# Nanobody variants against an ASCH domain-containing protein

An arginine on a loop is the most distinctive residue of this site on the target, an ASCH domain-containing protein. The site also includes a helical proline and tyrosine and a stretch rich in glutamate.

Target sequence: MERPKLGLIVREPYASLIVDGRKVWEIRRRKTRHRGPLGIVSGGRLIGQADLVGVEGPFSVEELLAHQEKHLAEEAFLRAYAKDEPLYAWVLENAFRYEKPLHVPRRPGRVMFVDLSEVRW

Starting nanobody: QLQLVESGGGLVQPGGSLRLSCEASGFIFSESIIYWYRQAPGKQRELVAFIFSTGLTTYADSVKGRFTISRDNAKNTVYLQMNSLRPEDTAIYYCAKIWIRGSGYGIYWGKGTPVTVSS

Co-folded model of the target and the binder:
């Protein structure tokens, strides 16, 4: 299993749902070109990883409600997040939780991705 | 205001059954995903099951085939039917819901209902 070089910041409970294999679509407003290992970071901790294998979309909120079992988001969340713009599903596979969470140094500002090169494995 | 009130916990012998209830208010229940979690002494909370607004269900591997989650939208209630109970099912059981808070979201936990499986 490859150690990820890139982490995605996700809030709980969705971060745990990802690493436990329950949430397989991460819903975002933008596409990404990243593929392969992706660390899952929440609350300054790297709690596990998944493989980013593709991007689906664009989706309306209505279309995403038909796939709720994949993303686990309620309608109210999706509407507040989308603000009338289309959404994309980042498709995750092979998720697993680490036995021990790893510290990720805090970075200022709003960031989606975090560089994992300085994590002590 | 959002409320989740669990009931139905108690003391039961191994192999026995219990039915937990989670009565909800303060949100549109029929559109919500409702979760059951549990926390054994000295352990972290763990997911047990959850149910989608459509009625579709998901279970932790440790409870598959023994536990059944269901919902009654007319009563704003989610149930957890627990059969073939084992000592390792001993825990405080919590109902939970994700809710929107400003530009983010949080988890609301009920107060919990204790379940003890012991001879």
């Amino acid at each position: 299993m490859e150690r990820p070089k890139l982490g995605l910041i996700v809030r709980e409970p969705y971060a745990s749902l990802i690493v436990d294999g329950r949430k397989v679509w991460e819903i975002r407003r933008r596409k990404t070109r990243h593929r392969g290992p992706l660390g899952i970071v929440s609350g300054g901790r790297l709690i596990g990883q998944a493989d980013l294998v593709g991007v689906e979309g664009p989706f309306s909120v209505e279309e995403l409600l038909a796939h709720q079992e994949k993303h686990l988001a309620e309608e109210a969340f999706l509407r507040a997040y989308a603000k009338d713009e289309p959404l994309y599903a980042w498709v995750l596979e092979n998720a697993f939780r680490y036995e021990k969470p790893l510290h990720v140094p805090r970075r200022p500002g709003r960031v989606m991705f975090v560089d994992l090169s300085e994590v002590r494995w | 205001q959002l409320q989740l009130v669990e009931s139905g916990g108690g003391l039961v012998q191994p192999g026995g059954s219990l039915r937990l209830s989670c009565e909800a208010s303060g949100f549109i229940f029929s559109e919500s995903i409702i979760y059951w979690y549990r926390q054994a002494p000295g352990k972290q909370r763990e997911l047990v099951a959850f149910i989608f607004s459509t009625g579709l269900t998901t279970y932790a591997d440790s409870v598959k085939g023994r536990f059944t989650i269901s919902r009654d939208n007319a009563k704003n209630t989610v149930y957890l039917q627990m059969n073939s109970l084992r000592p390792e099912d001993t825990a405080i059981y919590y109902c939970a819901k994700i809710w929107i808070r400003g530009s983010g979201y949080g988890i609301y936990w009920g107060k919990g209902t204790p379940v003890t499986v012991s001879s």

Numbering runs sequentially along each chain and follows no antibody scheme. All structures and outcomes here come from computation, and none from experiment.

At the start, the binder's CDR1 and CDR2 meet target Q68, E69, L72 and E74, and CDR2 also reaches the arginine, R22. CDR3 covers target R11, P13, Y14 and F77 and forms a salt bridge with E74. Each variant is made from, and compared with, the best design so far, called the current lead.

## F52T

Problem: Is the F52T variant a weaker or stronger partner for the target?

Solution: Stronger, the prediction says. In CDR2, phenylalanine lies against target Q68, E69 and L72, and threonine keeps the first two. Binder S53 gains a backbone hydrogen bond to Q68, F50 reaches E69 and L47 reaches R22, although T58 leaves R22 and Y105 leaves F77. The compact, branched side chain may let its neighbours settle closer. F52T is carried forward.

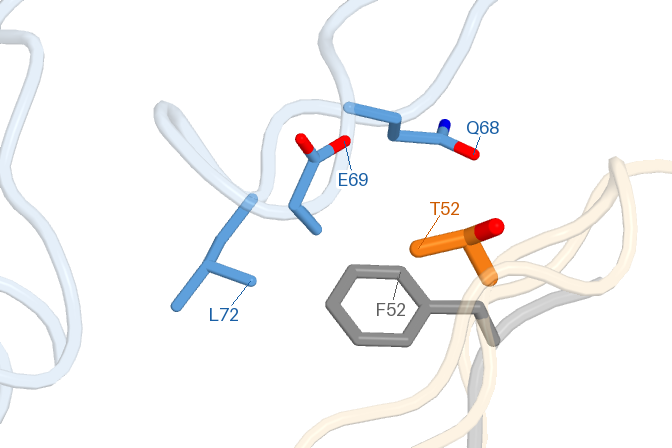
F52T beside target Q68, E69 and L72, with the old side chain gray, the new one orange and target residues blue. Dashes in these pictures mark polar contacts in a single prediction; some don't hold up in repeat predictions, and the text doesn't count them.

## T58N

Problem: If T58N went into the binder, would the complex be more or less stable?

Solution: Far more stable, as modelled. Threonine at this CDR2 position only grazes target E69, whereas asparagine hydrogen bonds to R22. Binder L47 adds a backbone hydrogen bond to the same arginine, and Y105 regains target F77. The amide oxygen probably offers the arginine a well-placed acceptor. T58N joins the current lead.

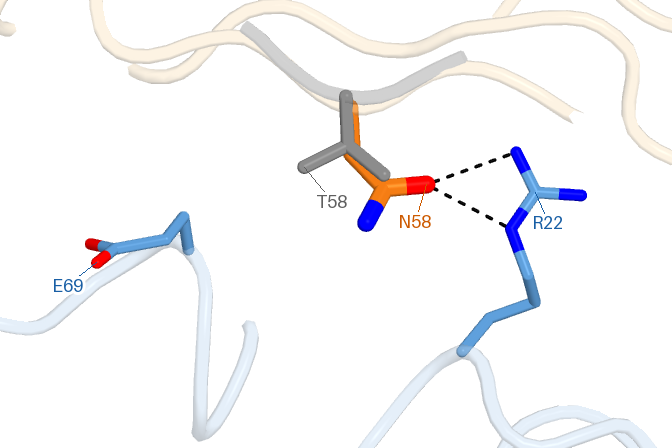
T58N with target R22 and E69.

## T52N

Problem: What would you expect T52N to do to the strength of binding, if anything?

Solution: It is expected to weaken it greatly. Asparagine hydrogen bonds to target Q68 but gives up threonine's packing against Q68 and E69. Binder F50 loses E69, and S53 and S103 lose their backbone bonds, while Y105 gains a bond to the backbone of target R11. The new bonds apparently cannot make up for a poorer fit. T52 stays.

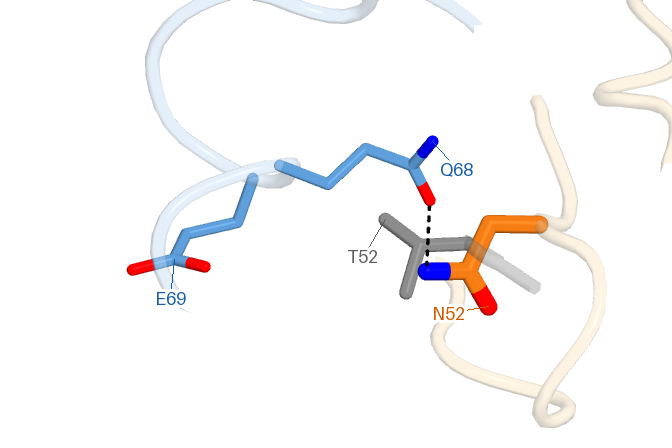
T52N with target Q68 and E69.

## Y105F and I107E

Problem: Are Y105F and I107E together bad news for binding?

Solution: Yes, predicted binding suffers badly. In CDR3, residue 105 moves from target R11, Y14 and F77 to E12 and P13. Binder I107 rests on P13, but glutamate finds no lasting partner. Binder I100 picks up contacts with target Y14. Putting a charge in place of a nonpolar contact may be costly, though this variant cannot separate the replacements. Neither is kept.

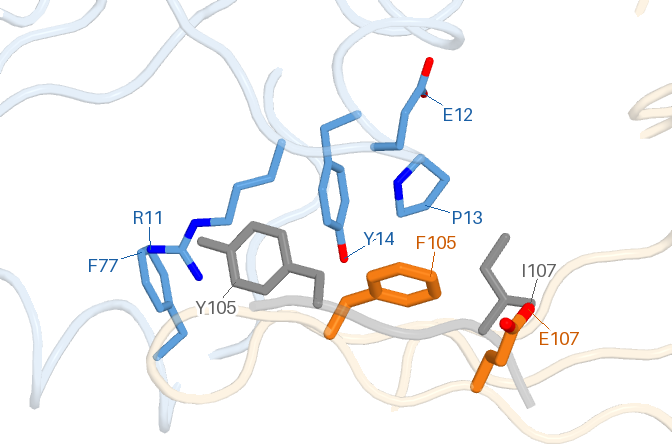
Y105F and I107E with target R11, E12, P13, Y14 and F77.

## N58D

Problem: Is the N58D variant predicted to bind the target more strongly?

Solution: No, it is predicted to bind much more weakly. Aspartate looks like a natural partner for target R22, yet hardly meets it. The hydrogen bonds from binder residues 58 and 47 to R22 both go, as does the contact of Y105 with target F77. Repulsion from nearby target E69 is one possible cause. N58 stays.

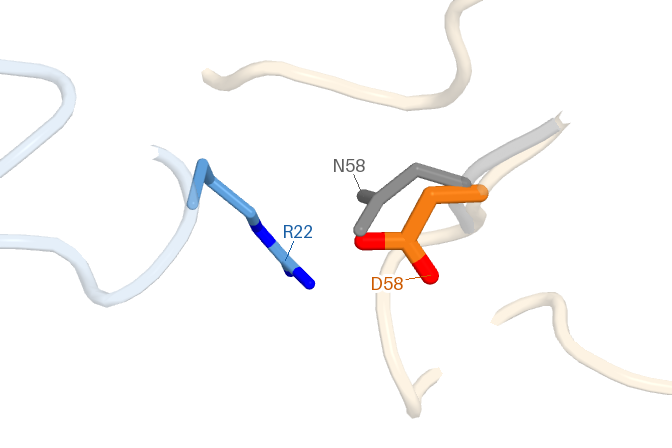
N58D with target R22.

## I33M

Problem: I33M: good idea or bad idea for binding?

Solution: Bad idea; computed binding drops sharply. In CDR1, I33 nestles against target Q68, L72 and E74, and its backbone hydrogen bonds to E74. With methionine, the binder cannot be placed reliably, so there are no new contacts to read. The spot may need isoleucine's shorter, branched shape. I33 stays.

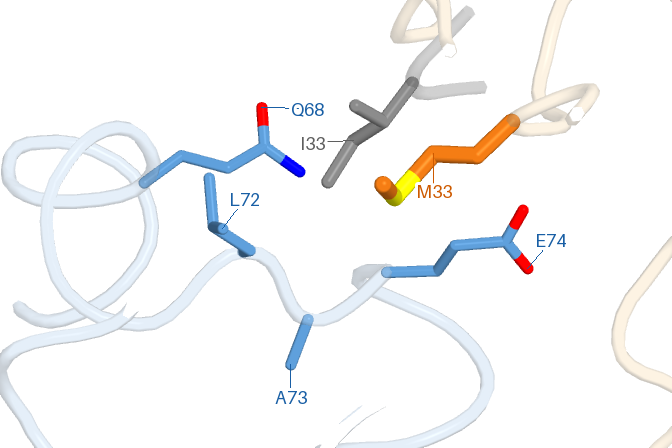
I33M with target Q68, L72, A73 and E74.

## T52Y

Problem: Is the T52Y variant a weaker or stronger partner for the target?

Solution: Much weaker, by prediction. Threonine fits against target Q68 and E69, while the tyrosine variant has no trustworthy docked position. Since phenylalanine and asparagine also trail threonine, this position seems to prefer a small side chain that branches near the backbone. The current lead is unchanged.

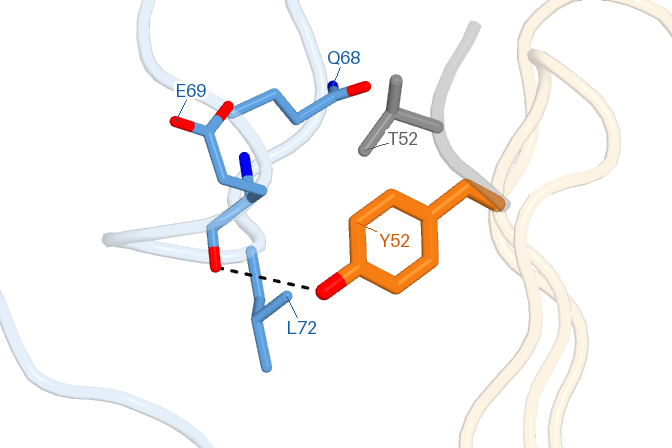
T52Y with target Q68, E69 and L72.

## I98R and Y105F

Problem: If I98R and Y105F went into the binder, would the complex be more or less stable?

Solution: Far less stable, as computed. In the current lead's CDR3, I98 covers target P13 and Y14, and Y105 meets R11, Y14 and F77. The variant yields no dependable arrangement. A long, charged arginine plausibly suits the proline and aromatic ring poorly, but its effect is not isolated. Both replacements are dropped.

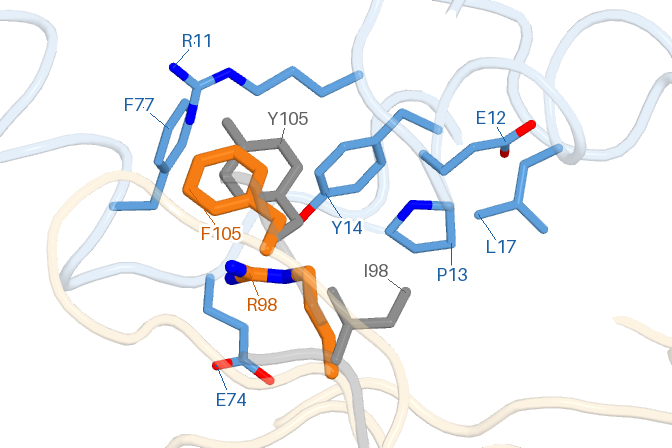
I98R and Y105F with target residues including R11, P13, Y14 and F77.

## Y35D

Problem: What would you expect Y35D to do to binding, if anything?

Solution: The expectation is a large weakening. Y35 in CDR1 only brushes target L72, yet with aspartate the binder's placement becomes uncertain. So light a contact does not explain the loss; the ring may support the binder's own structure. Y35 stays.

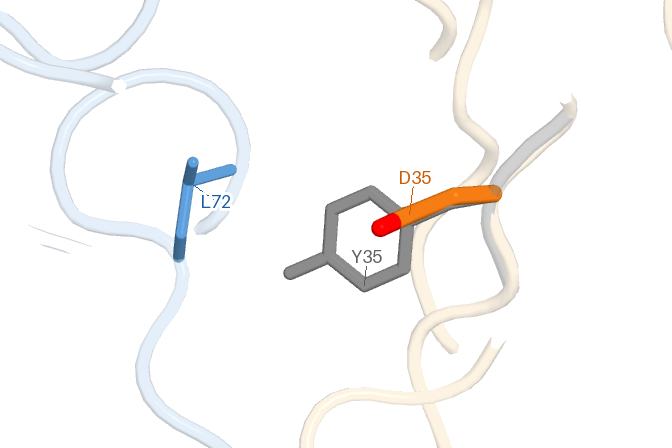
Y35D, laid onto the earlier design's pose, with target L72.

## S32A

Problem: Is S32A bad news for binding?

Solution: No, the prediction is neutral. Serine and alanine at this CDR1 position both just skim target E74, so the hydroxyl seems to add little. The current lead keeps S32.

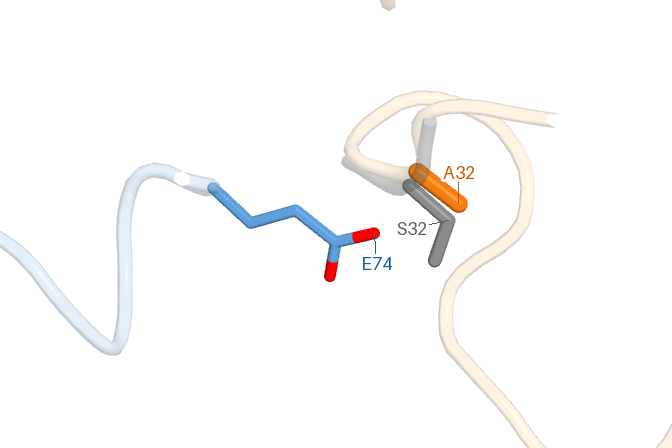
S32A with target E74.

## Y59M

Problem: Is the Y59M variant predicted to bind the target more strongly?

Solution: No, predicted binding is comparable. In the current lead, this CDR2 tyrosine makes only glancing contact with target R22, and methionine does the same. The ring appears dispensable, but the replacement is not adopted.

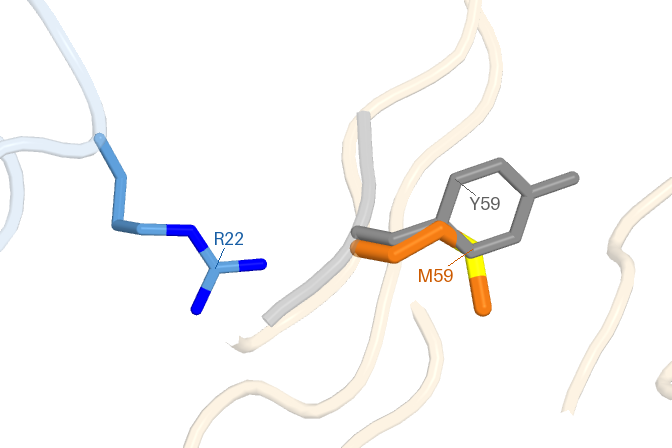
Y59M with target R22.

## E31K and G104N

Problem: E31K with G104N: good idea or bad idea for binding?

Solution: Good idea; predicted affinity rises. In CDR1, E31 holds a negative charge near target E75, while lysine lightly touches E74 and E75. In CDR3, residue 104 loses its faint contact with target R11. Framework V48 gains a backbone hydrogen bond to target R22, and Y105 leaves F77. Relief of charge repulsion is a plausible reason, though neither replacement is tested alone. Both enter the current lead.

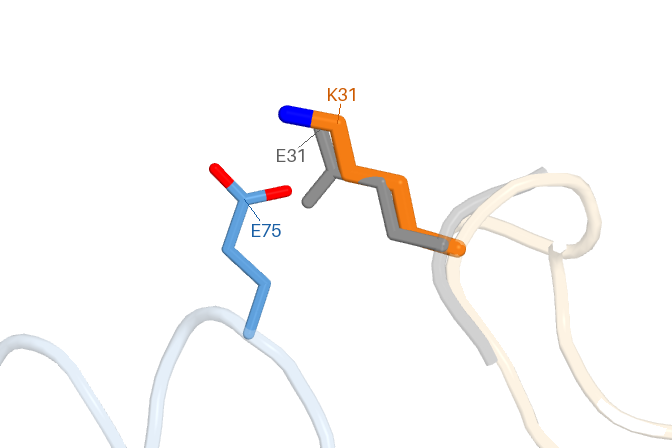
E31K with target E75.

## I98T

Problem: Is the I98T variant a weaker or stronger partner for the target?

Solution: Weaker, as modelled. Threonine still sits against target P13 and Y14 and even adds a hydrogen bond to Y14. That bond probably fails to repay the loss of isoleucine's larger nonpolar surface. I98 stays.

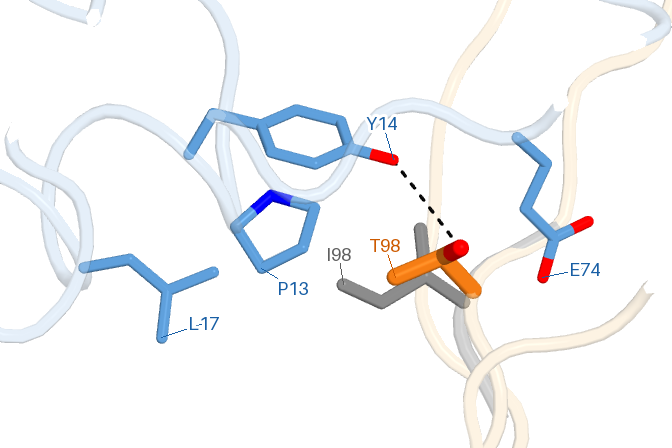
I98T with target P13, Y14, L17 and E74.

## Y105Q

Problem: If Y105Q went into the binder, would the complex be more or less stable?

Solution: About equally stable, by prediction. Glutamine keeps tyrosine's contacts with target R11 and Y14 and hydrogen bonds to the backbone of E12, while binder I107 settles onto P13. An aromatic ring thus seems optional here. The current lead keeps Y105.

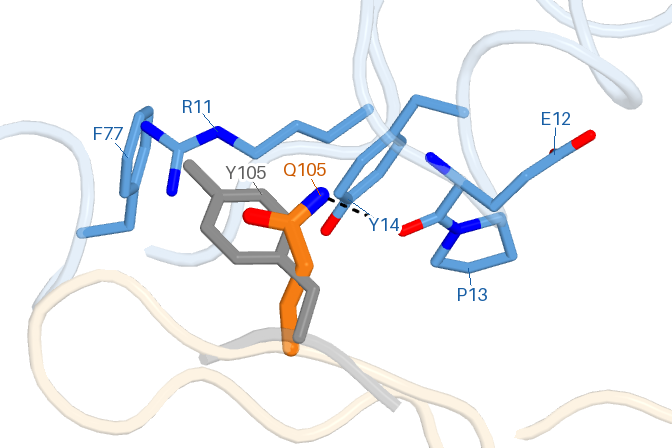
Y105Q with target R11, E12, P13, Y14 and F77.

## Y35W and K97Y

Problem: What would you expect Y35W and K97Y to do to binding, if anything?

Solution: They are expected to weaken it severely. Tryptophan presses on target L17 and L72, and binder I100 gains E74 and A76. However, tyrosine at CDR3 position 97 forfeits the salt bridge to target E74 and finds no stable partner, and binder L47 and V48 lose their bonds to R22. These polar losses probably outweigh the added packing, though the blame cannot be divided. Neither replacement is kept.

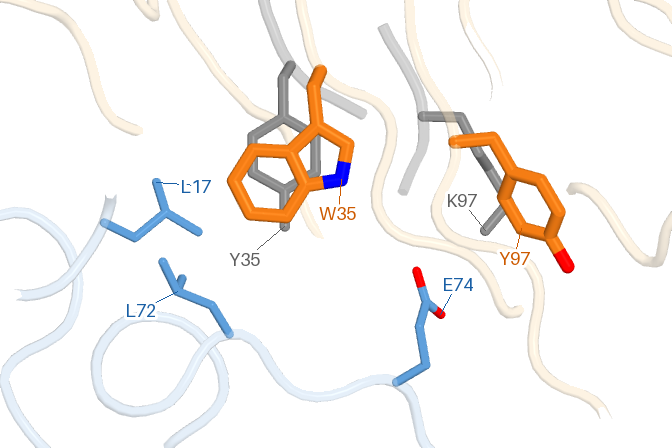
Y35W and K97Y with target L17, L72 and E74.

## S32A and Y105F

Problem: Are S32A and Y105F together bad news for binding?

Solution: No, computed binding holds steady. Alanine skims target E74 as serine does, and phenylalanine keeps R11 and Y14 while adding F77. This tolerance suggests that I107E and I98R drive the losses in the earlier pairs with Y105F, although those build on a different lead. The current lead is unchanged.

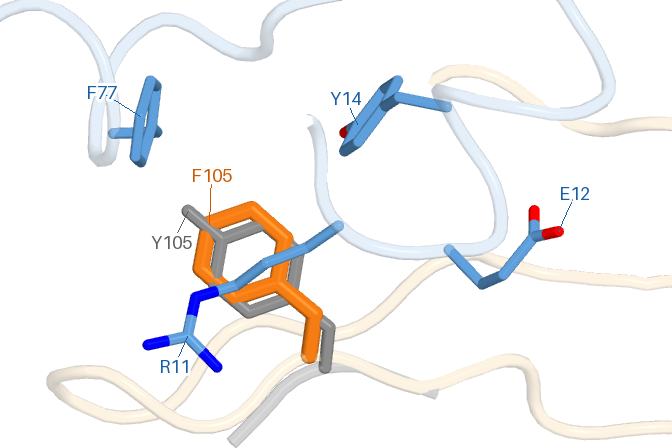
Y105F with target R11, E12, Y14 and F77.

## I98L and S103D

Problem: Is the variant with I98L and S103D predicted to bind more strongly?

Solution: No, it is predicted to bind more weakly. Leucine retains target P13 and Y14, aspartate in CDR3 retains serine's backbone hydrogen bond to R11, and binder Y105 gains F77. The contacts do not explain the decline, and either replacement could be responsible. Neither is adopted.

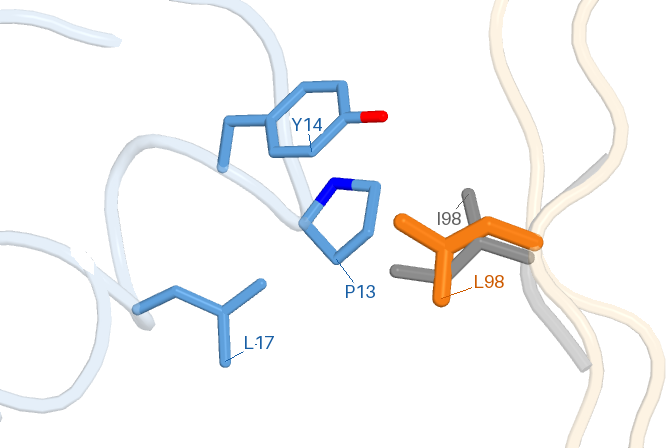
I98L with target P13, Y14 and L17.

## The resulting design

The best design overall carries E31K, F52T, T58N and G104N. It is predicted to bind far better than the start, with a confidently modelled interface.

Final sequence: QLQLVESGGGLVQPGGSLRLSCEASGFIFSKSIIYWYRQAPGKQRELVAFITSTGLTNYADSVKGRFTISRDNAKNTVYLQMNSLRPEDTAIYYCAKIWIRGSNYGIYWGKGTPVTVSS

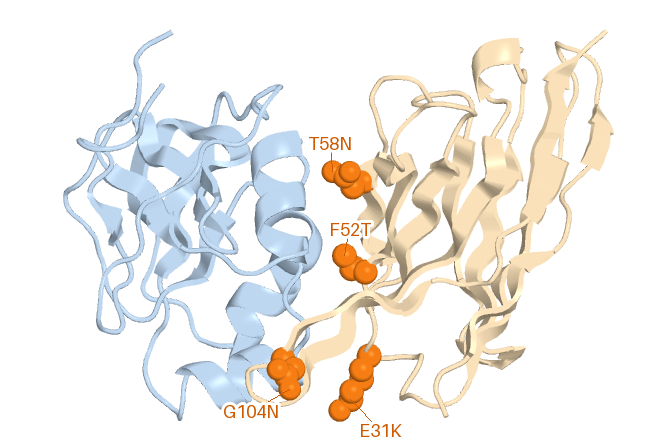
The whole final complex, with the target pale blue, the binder pale orange and the side chains that differ from the start as orange spheres.

## What does this target want from a binder?

Around target R22, the predictions favor neutral hydrogen bond partners: asparagine at binder position 58 and the framework backbone of L47 and V48. Along target Q68, E69 and L72, they favor close packing by the binder's branched I33 and T52, supported by F50, L56 and hydrogen bonds from S53. Near the acidic E74 and E75, they favor keeping the binder's K97 salt bridge and probably lysine over glutamate at 31. Target P13 and Y14 are best served by isoleucine at 98, with I100 and Y105 also covering Y14.

Binder positions 32, 59 and 105 tolerate some change. The predictions disfavor aromatic rings or asparagine at 52, methionine at 33, aspartate at 35 or 58, threonine at 98, and probably arginine at 98 or glutamate at 107. They also caution against trading a snug fit for an extra hydrogen bond, or assuming that opposite charges will pair.